# Mutating a minibinder against an SMP-30/Gluconolactonase/LRE-like protein

The surface this binder covers is made mostly of β-strands and loops, with valines and aromatic rings set among charged residues and exposed backbone. It belongs to an SMP-30/Gluconolactonase/LRE-like region domain-containing protein from Hypocreomycetidae. All structures and outcomes here are model predictions, plausible but untested by experiment.

Target sequence: MTIPNTPGWSPDGKTLYVTHSSAREIFAFDFDTESGEISNKRIFYTHDGSGEPDGFRVDVQGFLWQAVYGEGRVIRIDPKTAKIVGEVKVPTKNTTCVQFVGTELVITTAEDGEGEGTSREYGGHVFKVDVGIQGLRLYEFKP

Starting binder, 83 residues: GTVTYRIKNKDGKTTLFLLYKAPAKARVSLEIDFDADVTVSVEVYDVDGRLFFSFSLRFSKDDDDLRINVLLEPGQSFRLTLR

The two are predicted to dock like this:
Amino acid sequence: MTIPNTPGWSPDGKTLYVTHSSAREIFAFDFDTESGEISNKRIFYTHDGSGEPDGFRVDVQGFLWQAVYGEGRVIRIDPKTAKIVGEVKVPTKNTTCVQFVGTELVITTAEDGEGEGTSREYGGHVFKVDVGIQGLRLYEFKP
Amino acid sequence: GTVTYRIKNKDGKTTLFLLYKAPAKARVSLEIDFDADVTVSVEVYDVDGRLFFSFSLRFSKDDDDLRINVLLEPGQSFRLTLR
């Protein structure tokens, strides 16, 4: 099953985040909520490490929860400072994306068939933890 | 069942360790009252002592009451550190 990487929005809808995995960067844009225009592209976060930023979600306080493929972790990034202020580690390295169900963080992983130990054993598993912080709701609208 | 811990963290530099080994499937509920910014670190170990899962999150003194839930399988151990 493929979990798509979607862009993420700040709680007020005025900042759009887009991950560029191969560059190990997250870009931010200003978003005009009235016109829909996107402007002021900038590097918000550059990842220092061997892993690649993959899927992410934004919580209700505006922090990004970024899966880092190859590092077996999800990092919580402060929107004001772009610094890591939290981390979730799982026993397999190919973390691909996160979702929130209420305050529960759901972490998806890919197979690690070339790996060893727990990383090979648990590759492709889904992990869940209640982190006590609510994610921004996925807005679904169907007429 | 649920095991609830209600914890006060004093003065920011106090390190608190809390260990719990689950005899059966358990939800560990942490209710943390703090008067300074705090880093909450949780480690879960499986029955053979291997680190299975961990997280570490920074919270502001201005945040509401902190409630965290960790689900343990039989024989898993839970370790809490506040810094």
């Amino acid at each position: 099953m493929t979990i798509p990487n979607t862009p993420g929005w700040s709680p007020d809808g005025k900042t759009l985040y887009v991950t560029h995995s191969s560059a190990r960067e997250i870009f931010a844009f200003d978003f005009d909520t009235e016109s829909g225009e996107i402007s002021n592209k900038r590097i918000f976060y550059t990842h220092d490490g061997s892993g690649e930023p993959d899927g992410f979600r934004v919580d209700v306080q505006g922090f990004l929860w970024q899966a880092v493929y190859g590092e077996g972790r999800v990092i919580r990034i402060d929107p004001k400072t772009a610094k890591i202020v939290g981390e979730v580690k799982v026993p397999t390295k190919n973390t691909t994306c996160v979702q929130f169900v209420g305050t529960e963080l759901v972490i998806t992983t890919a197979e690690d068939g070339e790996g060893e130990g727990t990383s090979r054993e648990y590759g492709g598993h889904v992990f869940k933890v209640d982190v006590g912080i609510q994610g921004l709701r996925l807005y679904e609208f169907k007429p | 069942g649920t095991v609830t811990y209600r914890i006060k963290n004093k003065d920011g530099k106090t390190t608190l360790f809390l260990l719990y080994k689950a005899p059966a499937k358990a939800r560990v509920s942490l209710e943390i009252d703090f008067d300074a910014d705090v880093t909450v670190s949780v480690e879960v170990y499986d029955v053979d002592g291997r680190l299975f899962f961990s997280f570490s999150l920074r919270f502001s003194k201005d945040d509401d009451d902190l409630r965290i839930n960790v689900l343990l399988e039989p024989g898993q151990s839970f370790r809490l550190t506040l810094r």

The binder's strand from Phe52 to Phe59 runs along the target, with Ser54, Ser56 and Arg58 hydrogen-bonding, backbone to backbone, to the target's Lys89, Glu87 and Val85. Each mutant is made from, and compared with, the incumbent, the best design so far.

## p.Phe55Gln

The binder's Phe55 rests against the target's Val88 and Val129. Placed in the incumbent, p.Phe55Gln shifts predicted binding unfavorably. The model cannot place the mutant with confidence. A likely reason is that glutamine carries an amide into a hydrophobic patch that poorly replaces the water it gives up.

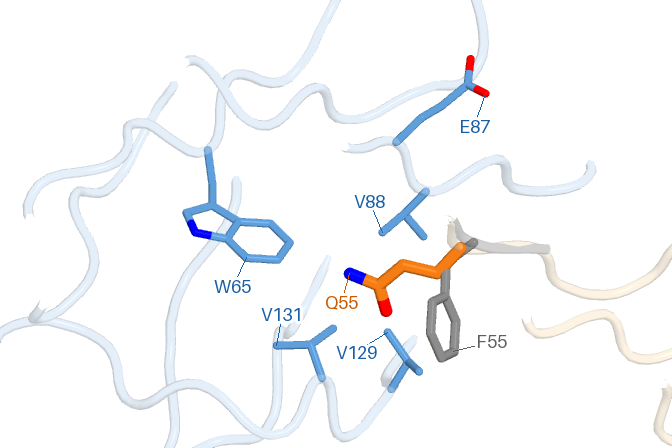
p.Phe55Gln, laid onto the earlier design's pose near the target's Val88 and Val129, with the old side chain gray, the new one orange and target residues blue. Throughout, dashed lines are the polar contacts of just the one model drawn; a bond that most other predictions lack is treated as absent in the text.

## p.Ser56Thr and p.Leu57Val

The binder's Ser56 pairs with the backbone of the target's Glu87, and Leu57 lies against the target's Trp65 and Gly86. With both mutations, binding is expected to decrease relative to the incumbent. No reliable pose emerges. Threonine and valine both suit β-strands, but valine shortens a contacting side chain; this pair alone cannot assign the loss to either.

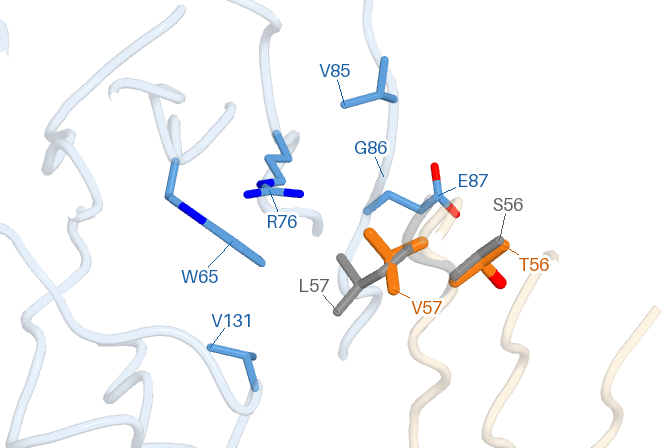
p.Ser56Thr and p.Leu57Val, with the target's Trp65, Gly86 and Glu87.

## p.Leu57Val

Here only the binder's Leu57, which touches the target's Trp65 and Gly86, changes. Carrying p.Leu57Val, the binder forms a weaker predicted interaction than the incumbent does. Its placement is again uncertain. Valine is thus enough to cause a loss without p.Ser56Thr, perhaps because it is too short to reach the tryptophan well.

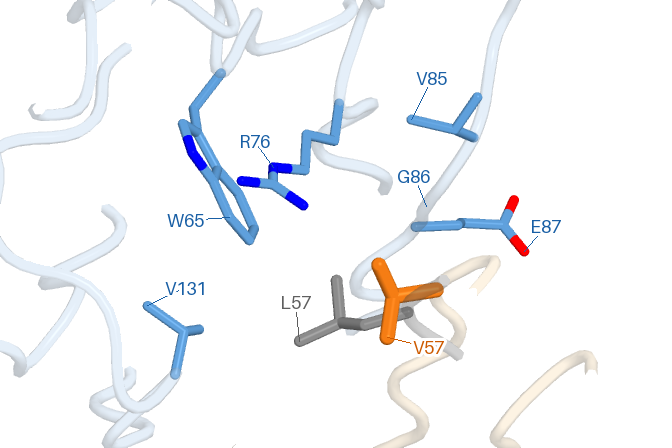
p.Leu57Val, with the target's Trp65 and Gly86.

## p.Phe52Gly

The binder's Phe52 nestles among the target's Pro91, Tyr122 and Phe127. Removing its ring with p.Phe52Gly leaves predicted binding about where it was, and the incumbent stays. The mutant has no dependable pose, so this is weak evidence that the ring is dispensable. The contacts do not explain the tie.

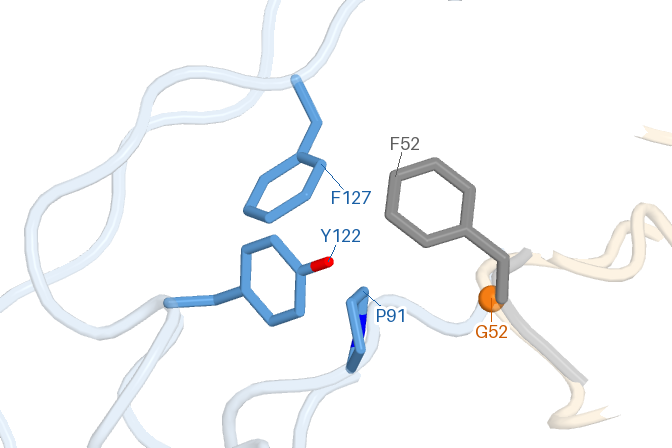
p.Phe52Gly, with the target's Pro91, Tyr122 and Phe127.

## p.Thr14Ser and p.Phe55Gln

The binder's Thr14 sits in a loop without steady target contact, while Phe55 meets the target's Val88 and Val129. For this double mutant, binding is expected to fall below the incumbent's. The model settles on no convincing arrangement. Since p.Phe55Gln loses on its own, it is the probable cause, and the loop mutation does not rescue it.

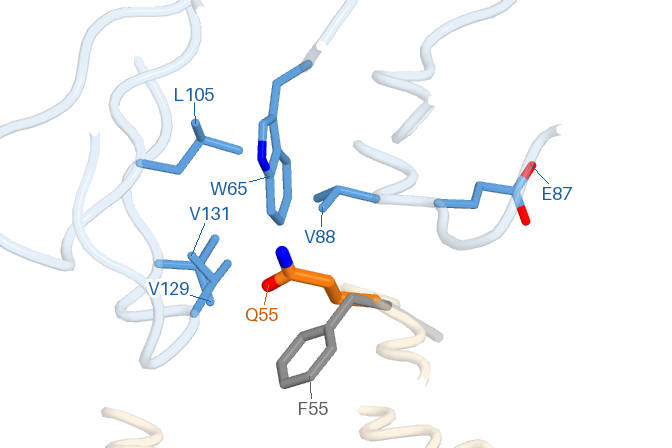
p.Phe55Gln, laid onto the earlier design's pose, with the target's Trp65, Val88 and Val129.

## p.Leu57Lys

This mutation puts a positive charge where the binder's Leu57 meets the target's Trp65 and Gly86. The resulting interaction is predicted to be weaker than the incumbent's. The pose is unresolved, but lysine may be costly to strip of water here, and the target's nearby Arg76 could repel it.

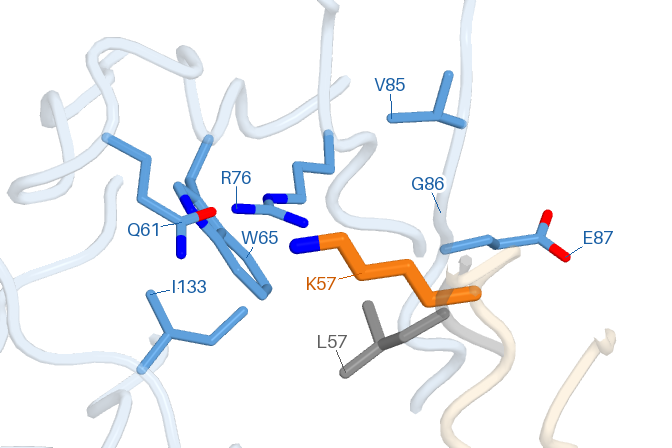
p.Leu57Lys, laid onto the earlier design's pose, with the target's Trp65, Arg76 and Gly86.

## p.Leu57Trp and p.Arg58Tyr

The binder's Leu57 contacts the target's Trp65 and Gly86, and Arg58 both lies against the target's Val85 and bonds to its backbone. Introducing the two aromatic residues moves predicted binding in an unfavorable direction. The complex cannot be modelled with confidence. Tryptophan may crowd the site, or the arginine may be missed; the effects are not separated.

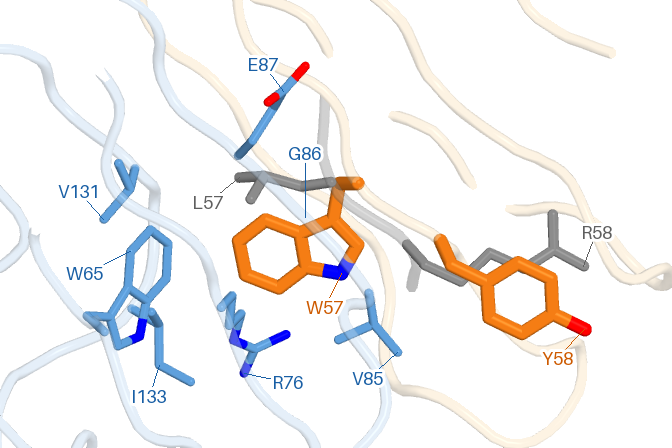
p.Leu57Trp and p.Arg58Tyr, with the target's Trp65, Val85 and Gly86.

## p.Leu57Glu

A negative charge now replaces the binder's Leu57 beside the target's Trp65 and Gly86. Binding is expected to drop relative to the incumbent. No trustworthy pose results, despite the possibility of pairing with the target's Arg76. With both charges losing, the site appears to prefer a nonpolar side chain.

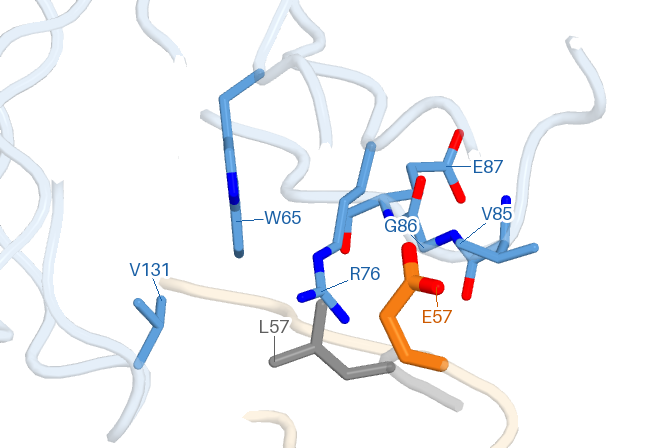
p.Leu57Glu, laid onto the earlier design's pose, with the target's Trp65, Arg76 and Gly86.

## p.Phe53Met

The binder's Phe53 presses against the target's Val88, Val90 and Val129. Carrying p.Phe53Met, the binder forms a far stronger predicted interaction, and this mutant becomes the incumbent.

Met53 contacts the target's Phe127 instead. Further along the binder, Phe55 trades the target's Val88 and Val129 for Val131, and Leu57 gains the target's Arg76. Methionine is hydrophobic but unbranched and flexible, so it may let the strand settle in a way the rigid ring prevents.

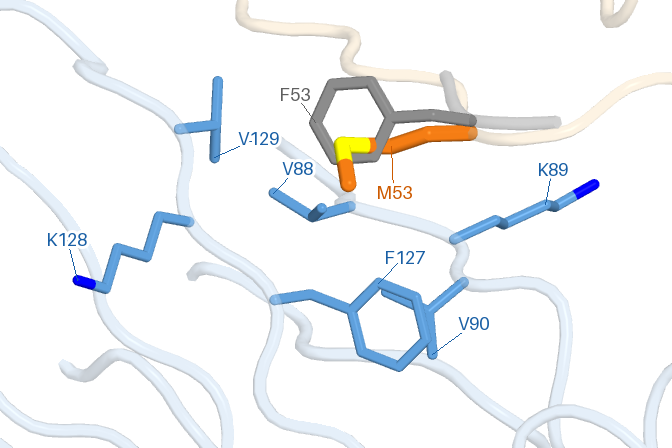
p.Phe53Met, with the target's Val88, Val90, Phe127 and Val129.

## p.Leu57Ile and p.Phe59Tyr

The binder's Leu57 now touches the target's Trp65, Arg76 and Gly86, and Phe59 touches the target's Ile133. Together, these mutations shift predicted binding favorably, and both pass into the new incumbent.

Ile57 keeps only the Arg76 contact, and Tyr59 has no steady partner in this model. The binder's Met53 moves from the target's Phe127 to Val88, while Phe55 picks up the target's Trp65 and Val88. Isoleucine retains leucine's nonpolar volume with a strand-favoring branch, which may help, but neither mutation can be credited alone.

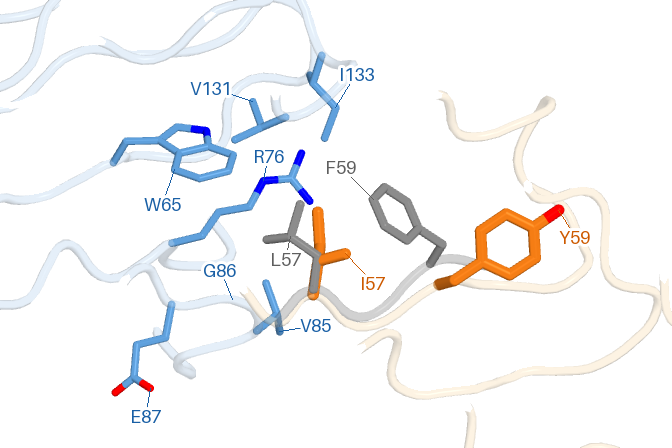
p.Leu57Ile and p.Phe59Tyr, with the target's Trp65, Arg76 and Ile133.

## p.Phe55His

In the incumbent, the binder's Phe55 is surrounded by the target's Trp65, Val88, Val129 and Val131. With histidine there, binding is expected to decrease sharply.

His55 keeps these neighbors except Val129 and hydrogen-bonds to the backbone of the target's Glu87, while the binder's Met53 regains the target's Phe127. The new bond probably cannot repay the cost of burying a polar ring among hydrophobic groups.

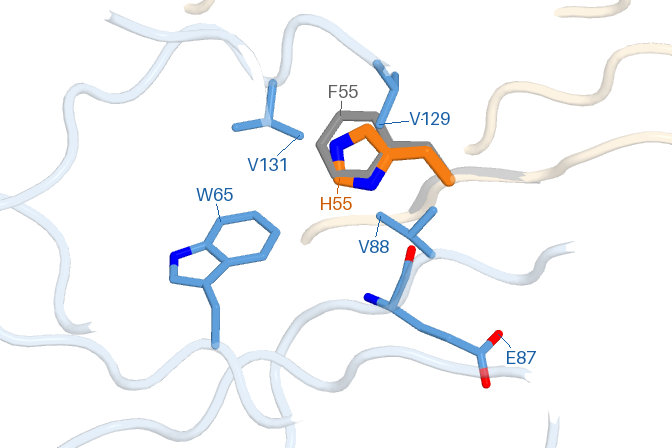
p.Phe55His, with the target's Trp65, Glu87, Val88 and Val131.

## p.Phe55Ser

The same binder ring, enclosed by the target's Trp65, Val88, Val129 and Val131, gives way to a small hydroxyl side chain. The predicted interaction is stronger than the incumbent's, and p.Phe55Ser is carried forward.

Ser55 only grazes the target's Glu87, Val88 and Val129. The binder's Met53 exchanges the target's Val88 for Phe127 and Val129, Ile57 exchanges the target's Arg76 for Val131, and the binder's Arg67 loses a backbone hydrogen bond to the target's Gly132. Serine may be short enough to avoid the burial penalty inferred for glutamine and histidine, while leaving its neighbors room to repack.

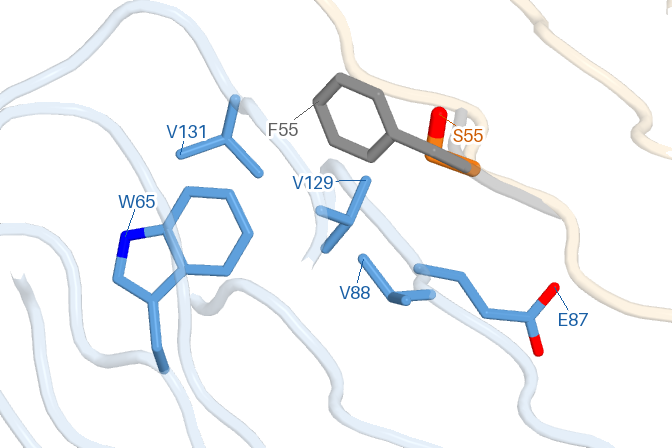
p.Phe55Ser, with the target's Glu87, Val88 and Val129.

## p.Ile68Leu

The binder's Ile68, on the next strand, leans on the target's Asp130. Placed in the incumbent, p.Ile68Leu leaves predicted binding essentially unchanged and is not kept. Leu68 touches both Asp130 and the target's Val131. The two isomers seem to serve about equally well, and the added contact brings no clear benefit.

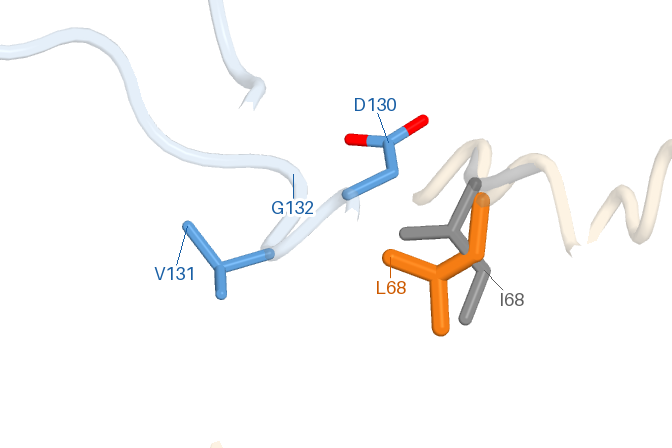
p.Ile68Leu, with the target's Asp130 and Val131.

## p.Ser55Gln

The binder's Ser55 makes only light contact with the target's Glu87, Val88 and Val129. Once it is lengthened to glutamine, binding is expected to fall far below the incumbent's. The model no longer finds a credible pose. Glutamine loses whether it replaces phenylalanine or serine, which suggests that a polar group reaching into this patch is itself the problem.

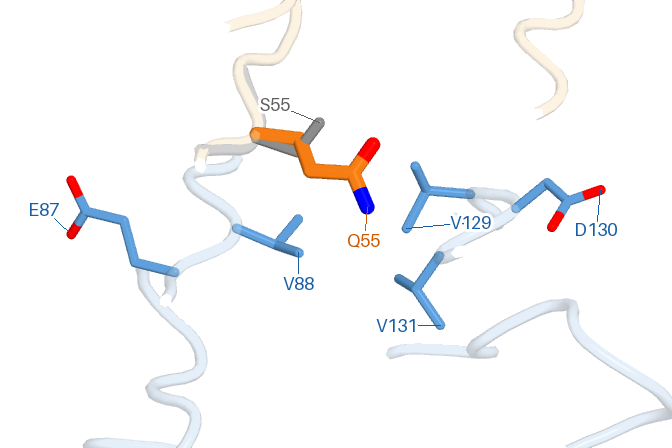
p.Ser55Gln, with the target's Glu87, Val88 and Val129.

## p.Ser55Glu

Glutamate takes the place of the binder's Ser55, which brushes the target's Glu87, Val88 and Val129. This mutant forms a much weaker predicted interaction than the incumbent. Its position on the target is uncertain. Burying a carboxylate among valines is likely to cost even more than burying an amide, and Glu87 may add repulsion.

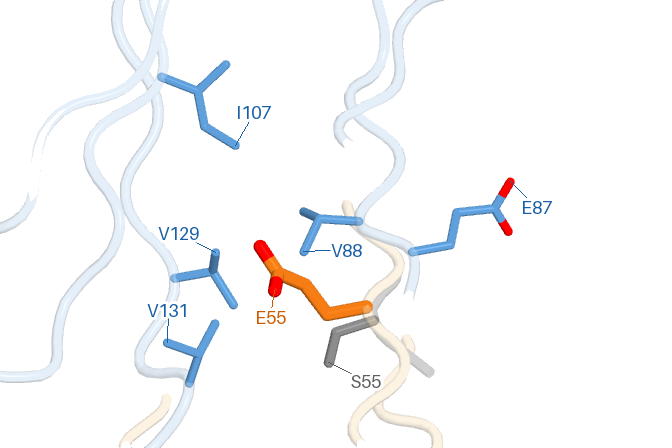
p.Ser55Glu, laid onto the earlier design's pose, with the target's Glu87, Val88 and Val129.

## p.Leu71Phe

The binder's Leu71 just reaches the target's Glu104. Substituting phenylalanine leaves predicted binding about level, so the incumbent stands. Phe71 makes the same glancing contact, suggesting that the position is too peripheral for extra hydrophobic surface to matter.

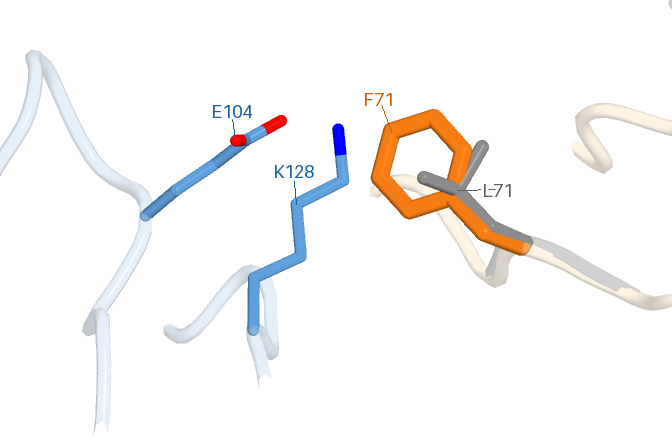
p.Leu71Phe, with the target's Glu104 and Lys128.

## p.Ser56Glu

The binder's Ser56 hydrogen-bonds through its backbone to the target's Glu87. With p.Ser56Glu, binding is expected to stay roughly level with the incumbent, which is retained. The backbone bond survives, although the two negative side chains now lie close together. They can probably remain solvated, as side chains alternate faces along a strand and position 56 points opposite to 55 and 57.

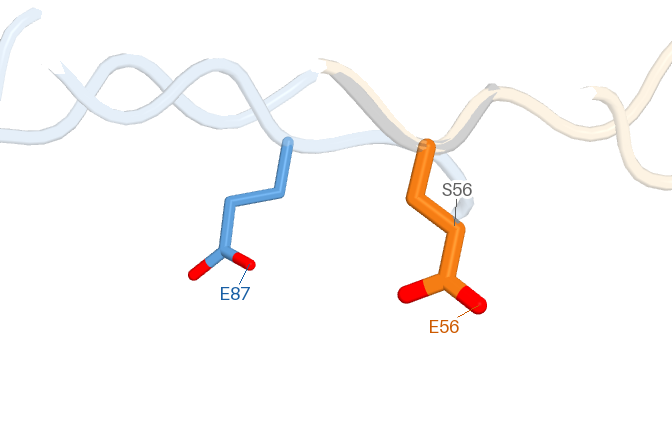
p.Ser56Glu, with the target's Glu87.

## p.Phe52Tyr

This mutation adds a hydroxyl to the binder's Phe52, which sits against the target's Pro91, Tyr122 and Phe127. The predicted interaction about matches the incumbent's, and phenylalanine stays. Tyr52 keeps the same partners, the binder's Asp46 gains a hydrogen bond to the target's Tyr122, and Met53 adds contact with the target's Lys128. Alongside the uncertain glycine result, this suggests a tolerant position.

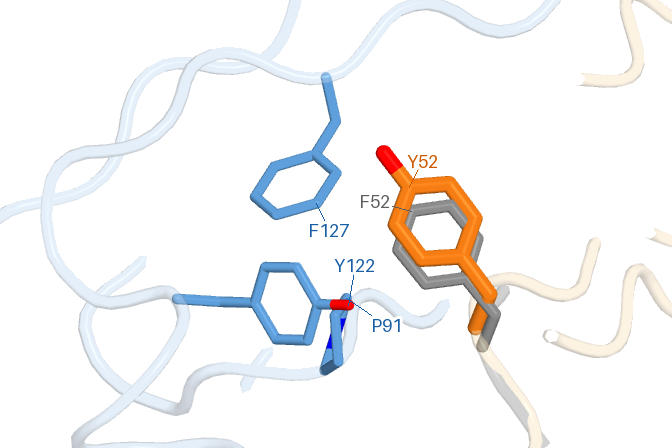
p.Phe52Tyr, with the target's Pro91, Tyr122 and Phe127.

## p.Ile57Gly

The binder's Ile57 fits against the target's Trp65 and Val131. Placed in the incumbent, p.Ile57Gly shifts predicted binding very unfavorably. Gly57 merely skims the target's Val85 and Gly86; the binder's Met53 also loses the target's Val129, and Arg58 no longer rests on Val85. Glycine removes a hydrophobic anchor and makes the backbone more flexible, which may loosen the whole strand.

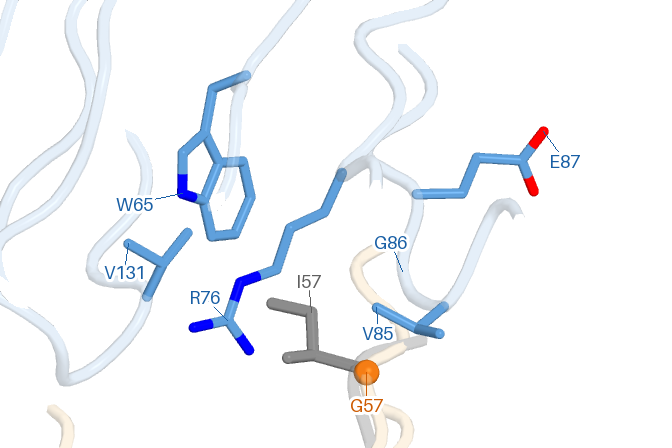
p.Ile57Gly, with the target's Trp65, Val85, Gly86 and Val131.

## The resulting design

The best design overall carries p.Phe53Met, p.Phe55Ser, p.Leu57Ile and p.Phe59Tyr. It is predicted to bind far better than the starting design, and its interface is modelled with confidence.

Final binder: GTVTYRIKNKDGKTTLFLLYKAPAKARVSLEIDFDADVTVSVEVYDVDGRLFMSSSIRYSKDDDDLRINVLLEPGQSFRLTLR

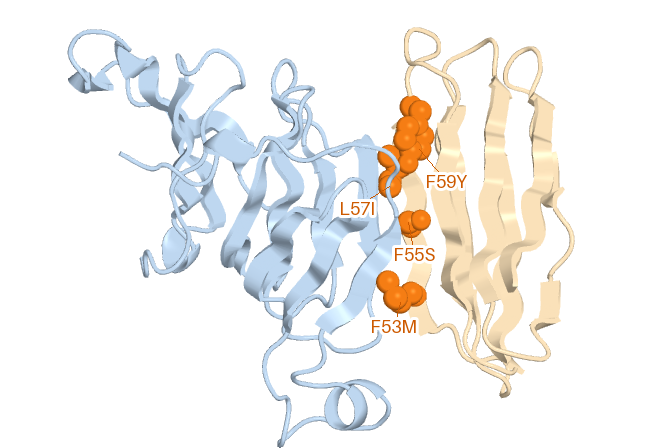
The whole final complex, with the target pale blue, the binder pale orange and the side chains that differ from the start as orange spheres.

## What this target wants from a binder

The predictions favor a strand that pairs, through binder positions 54, 56 and 58, with the backbone of the target's Lys89, Glu87 and Val85. Between these bonds, side-chain size and polarity matter most. Binder position 53 favors flexible methionine over phenylalanine, contacting the target's Val90, Phe127 and Val129. Position 57 favors a nonpolar side chain the size of leucine or isoleucine, against the target's Trp65 and Val131. With Met53 and Ile57 in place, position 55 does best as small serine.

In the final model, the binder's Tyr59 lies against the target's Ile133 and hydrogen-bonds to the backbone of Val131, though its contribution is not isolated. The binder's Asp63 bonds to the target's Gln61, Leu66 touches the target's Gly132, and Ile68 and Asn69 engage the target's Asp130. The substitutions tried singly at binder positions 52, 56, 68 and 71 make little predicted difference.

The predictions argue against glutamine, glutamate or histidine at binder position 55, and against a charge or a smaller side chain at 57. Tryptophan at 57 is also suspect, although it is tested only together with p.Arg58Tyr.